Student: Which surface does this minibinder cover on the 23S rRNA-like protein from Sorangium cellulosum?

The target is MSNTDRPLLDHENLDAYRVAIEFLALSVQLLEEIPKERRELRLQLERAAMSLPLNIAEGAGKPSPADRARYHGIARGSAMECATLLDVSRIMGVVQSKDVEQGKRLLSRLAAMLTRMCR

The starting binder is MSLQEEYYEKLEEIDDDDEDDEALKLAMKLFRKIAKRSNAGVPIEEIQEEMEEALEKAIAKADEILANQ

A model of the two together, with the target as the first chain:
Amino acid sequence: MSNTDRPLLDHENLDAYRVAIEFLALSVQLLEEIPKERRELRLQLERAAMSLPLNIAEGAGKPSPADRARYHGIARGSAMECATLLDVSRIMGVVQSKDVEQGKRLLSRLAAMLTRMCR
Amino acid sequence: MSLQEEYYEKLEEIDDDDEDDEALKLAMKLFRKIAKRSNAGVPIEEIQEEMEEALEKAIAKADEILANQ
């Protein structure tokens, strides 16, 4: 039996990717609300949000289970960063709390999927 | 160097908030379109190709901005 823990199902990769794209769309809405003078916040949020689908896709294309887990781990780290950036945005008063909560629900789902995919 | 890394390196070179906002607006428009197509069930392989094309267009826009700085 492989020492990569559990095999990933193809539909789990698809589910995670689509949730990541859904979050990217929400982040686009948030980026439109954040004043352009908050350049560092905007760049960090876009970078972290875009990293989610890109690293999930990269991992799904790897033949090695260890390489797949590594890319899914990077995506999971980006999901945690996105959650933090949403909290920062709320504290700064530049986004609505309802949008932060919606984003965190998506990120919580994604993080759970990515945790399983890293094992 | 990945397309994402190239894009963000160019964004960091833009030194004006209005021009940075202009570059981000193009990327945001493209990502929104891709998200609608993904939600409609377009195959993941097509969505991945669209993400790469969006990054290439965003890079081209950033290059245009930098050339005019």

Tutor: A mostly helical face, where the target's Y17, I21, L24, V28, M50 and L54 form a nonpolar patch beside a basic edge of K36, R39 and R42. The structures are computed rather than measured, as is every verdict on binding. Each candidate is compared with its parent, the best design so far.

Student: What do the binder substitutions L24->M, G41->I and M51->E do?

Tutor: The candidate ranks far worse and has no reliable pose. In the parent, M51 rests against the target's I21 and L24. Burying a charge there is plausibly costly, though the other substitutions may contribute.

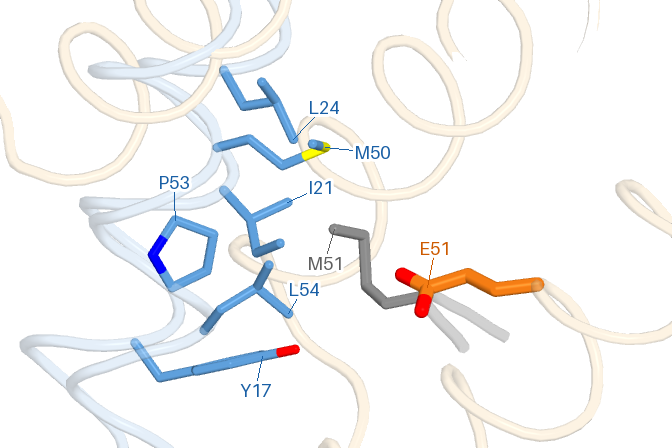
M51->E overlaid on the parent's pose near target I21 and L24, with the old side chain gray, the new orange and target residues blue. Here and below, any dashes link polar atoms that lie close in one sampled model; the text follows the consensus of the predictions, so the two can differ.

Student: And I14->E?

Tutor: It is predicted to weaken binding greatly, and no dependable complex emerges. Binder I14 hydrogen-bonds to target R39 through its backbone, which glutamate shares, so the contacts don't explain the loss.

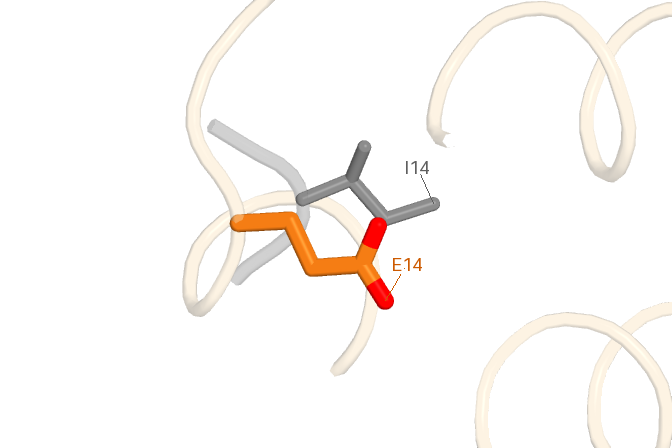
I14->E, with no target residue close enough to draw.

Student: How does L11->F fare?

Tutor: It scores below the parent. Leucine lies against target L43 and makes a backbone hydrogen bond to target R39. Phenylalanine loses that bond and only grazes L43, suggesting the ring fits poorly.

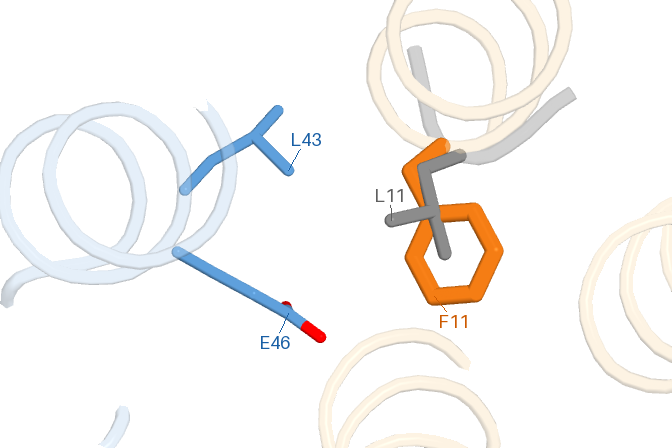
L11->F near target L43 and E46.

Student: What about Q4->H with P43->V?

Tutor: A much weaker binder is expected, with no trustworthy placement. Binder Q4 hydrogen-bonds to the target's R47 backbone and contacts its M50, S51 and L54. Histidine may not reproduce that, or losing proline may loosen the binder's loop.

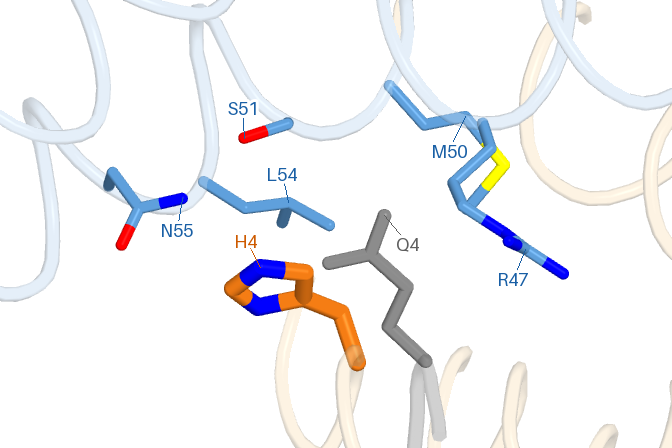
Q4->H near target R47, M50, S51 and L54.

Student: And I14->D with Q48->W?

Tutor: The pair ranks far worse, leaving the pose uncertain. Tryptophan may crowd the target's Y17 and A57, which glutamine touches, but an acid at binder position 14 is already suspect.

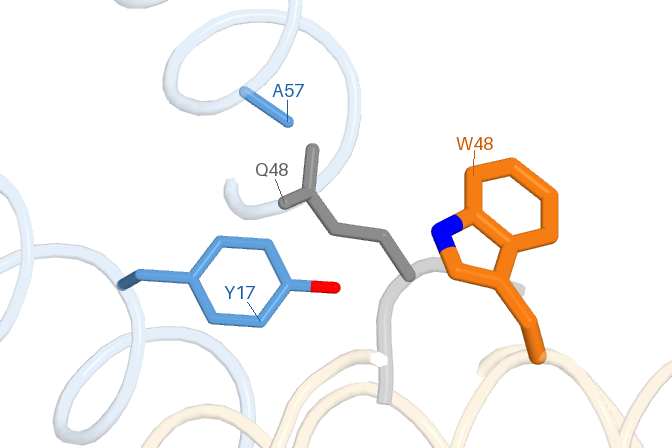
Q48->W overlaid on the parent's pose near target Y17 and A57.

Student: What comes of L11->H and D21->P?

Tutor: They are predicted to impair binding severely, and no pose is convincing. Proline removes a salt bridge to target R42 and may distort the binder's second helix, while histidine brings polarity to target L43. Either could be responsible.

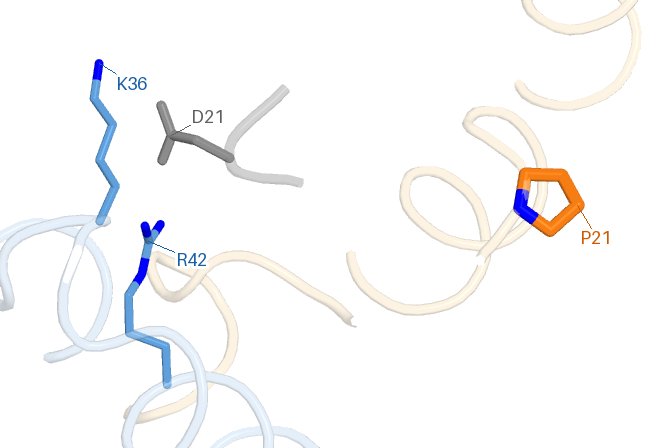
D21->P overlaid on the parent's pose near target K36 and R42.

Student: How about D20->N, M28->L and R32->L?

Tutor: That candidate scores far below the parent and cannot be placed reliably. It gives up salt bridges to the target's R39 and E32 and alters the side chain meeting its V28 and L31. These effects can't be separated.

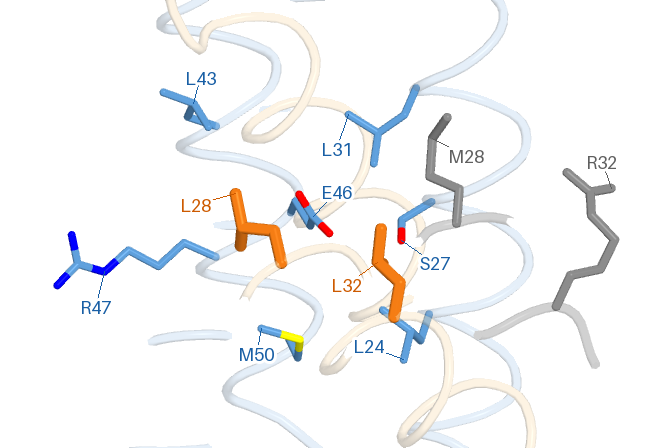
M28->L and R32->L overlaid on the parent's pose near target L24, L31 and L43.

Student: What does D20->L do?

Tutor: It is predicted to strengthen binding greatly, and this becomes the parent. Leucine loses the salt bridge to target R39 but still lies along that arginine and now reaches target L43. Binder D15 also gains a backbone hydrogen bond to R39. Nonpolar contact seems worth more here than the charge pair.

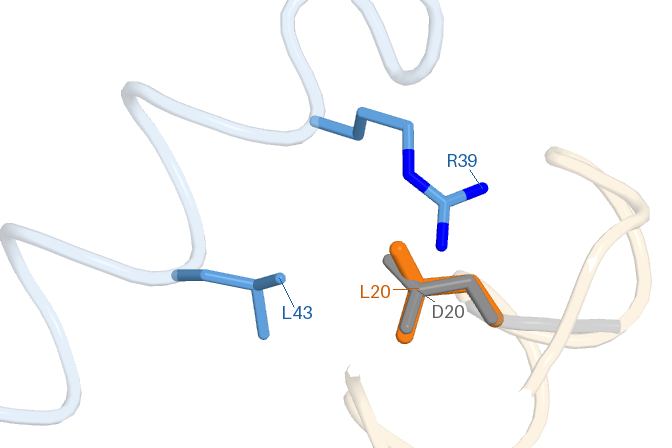
D20->L near target R39 and L43.

Student: And Y7->F with Y8->L?

Tutor: Together they rank far worse. Binder F7 keeps its contact with target M50. L8 meets the target's R47 and M50, but loses its L43 and E46, including a hydrogen bond to the E46 backbone. Reduced coverage may matter, though neither substitution is isolated.

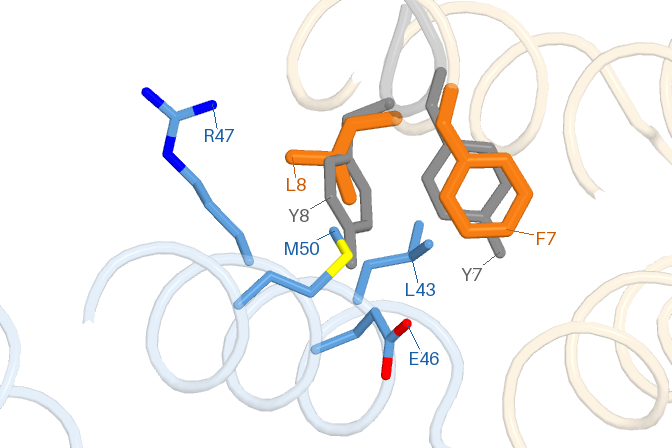
Y8->L and Y7->F near target L43, E46, R47 and M50.

Student: What of G41->W and V42->Q?

Tutor: This is expected to be a far weaker binder, with no settled pose. The parent's loop hydrogen-bonds to target R18 through the V42 backbone, and glycine may permit a turn that tryptophan resists.

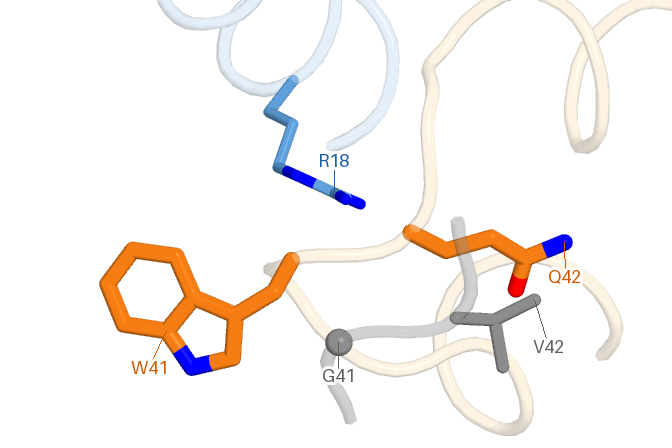
G41->W and V42->Q overlaid on the parent's pose near target R18.

Student: How do R32->N and I44->V compare?

Tutor: They rank about level with the parent and aren't kept. Asparagine loses the salt bridge to target E32, while valine retains the target's L14, Y17 and R18 but not its L9. Those losses appear tolerable here.

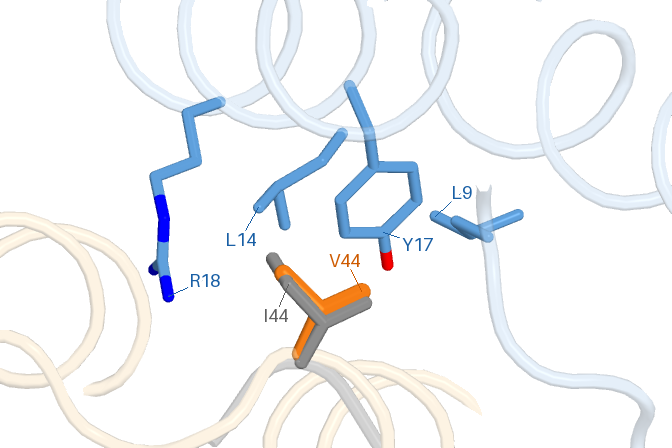
I44->V near target L9, L14, Y17 and R18.

Student: And Y8->V with L24->W?

Tutor: Predicted binding is about unchanged, so the parent stays. Valine keeps only target R47. Tryptophan retains leucine's contact with target R42, adds the target's L31 and E32, and hydrogen-bonds to its E46. That gain may offset the losses at position 8 and elsewhere.

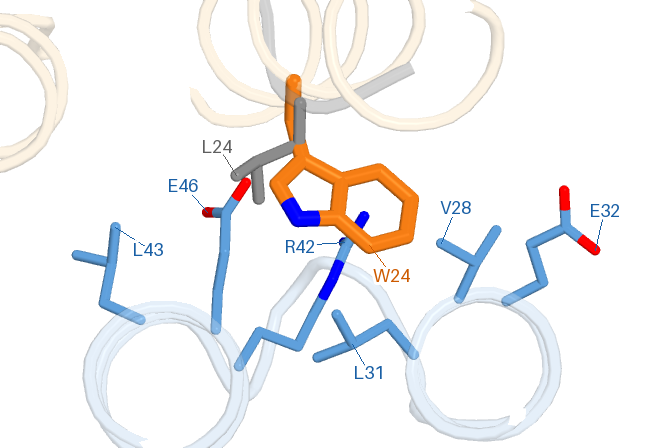
L24->W near target L31, E32, R42 and E46.

Student: What happens with Y8->F, F31->Y and Q48->I?

Tutor: They are predicted to improve binding, and all carry forward. Binder F8 loses tyrosine's hydrogen bond but keeps the target's L43, E46 and R47 and adds its M50. Binder Y31 and I48 keep their predecessors' partners. Isoleucine may suit the target's Y17 and A57 better than polar glutamine, but no single substitution earns the credit.

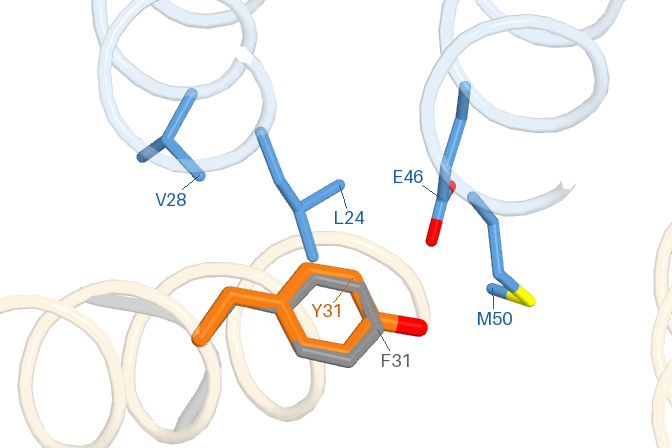
F31->Y near target L24, V28, E46 and M50.

Student: What about I44->V with A58->M?

Tutor: This candidate scores above the parent and replaces it. Valine keeps the target's L14, Y17 and R18, while methionine brushes its E46 and M50, where alanine makes no steady contact. The added reach may help, but such light contact is a thin explanation.

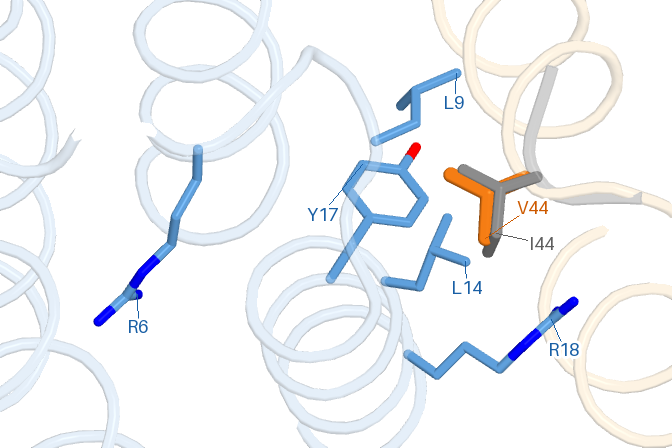
I44->V near target L14, Y17 and R18.

Student: And R32->N with M58->H?

Tutor: The pair ranks worse. Asparagine still meets target V28 but loses the bridge to target E32, and histidine makes no lasting contact. Since R32->N is tolerated in an earlier combination, M58->H is the likelier cause, though unproven.

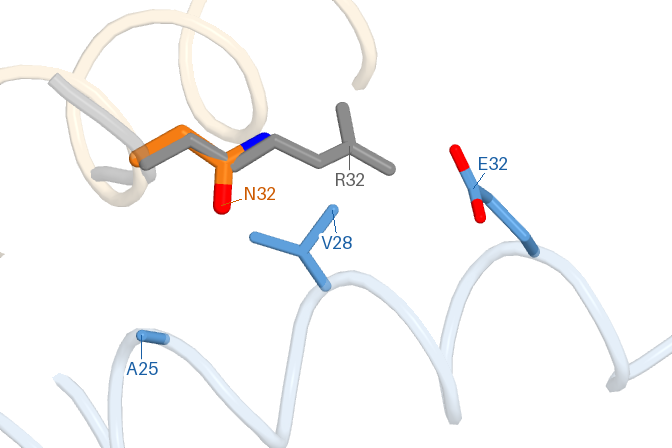
R32->N near target A25, V28 and E32.

Student: How does V42->T fare?

Tutor: It scores about the same and isn't adopted. Both residues hydrogen-bond to target R18 through the backbone, which probably explains why a similarly shaped side chain changes little.

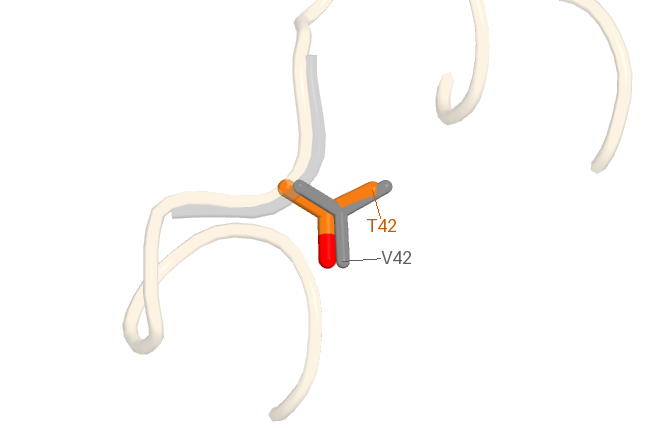
V42->T, with no target residue close enough to draw.

Student: Which design ranks best overall?

Tutor: The one carrying Y8->F, D20->L, F31->Y, I44->V, Q48->I and A58->M, which is expected to be a far stronger binder than the start.

Its sequence is MSLQEEYFEKLEEIDDDDELDEALKLAMKLYRKIAKRSNAGVPVEEIIEEMEEALEKMIAKADEILANQ

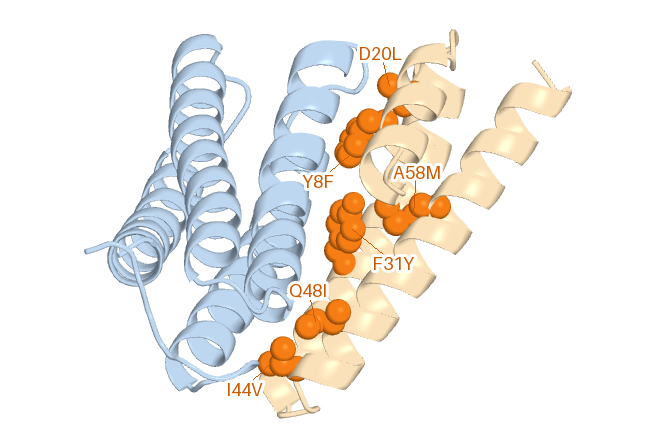
The final complex, with the target pale blue, the binder pale orange and side chains differing from the start as orange spheres.

Student: So what does this target want from a binder?

Tutor: The predictions favor broad nonpolar contact with polar anchors around it. The clearest preference is leucine at binder position 20, against the target's R39 and L43. Nearby, they favor the binder's L11 and an aromatic ring at position 8. The binder's M28, Y31, V44, I48, M51 and L55 cover the nonpolar patch, with Y31 also hydrogen-bonding to target E46.

Around the rim, the binder's D17, D18, D21 and R32 pair with the target's R39, K36, R42 and E32, respectively. Binder Q4 hydrogen-bonds to target R47 and S51, while binder S38 and V42 hold target R18.

The predictions disfavor glutamate at binder position 14 and phenylalanine at 11. More tentatively, since these come in combinations, they argue against a charge at 51, proline at 21 and bulky replacements for G41.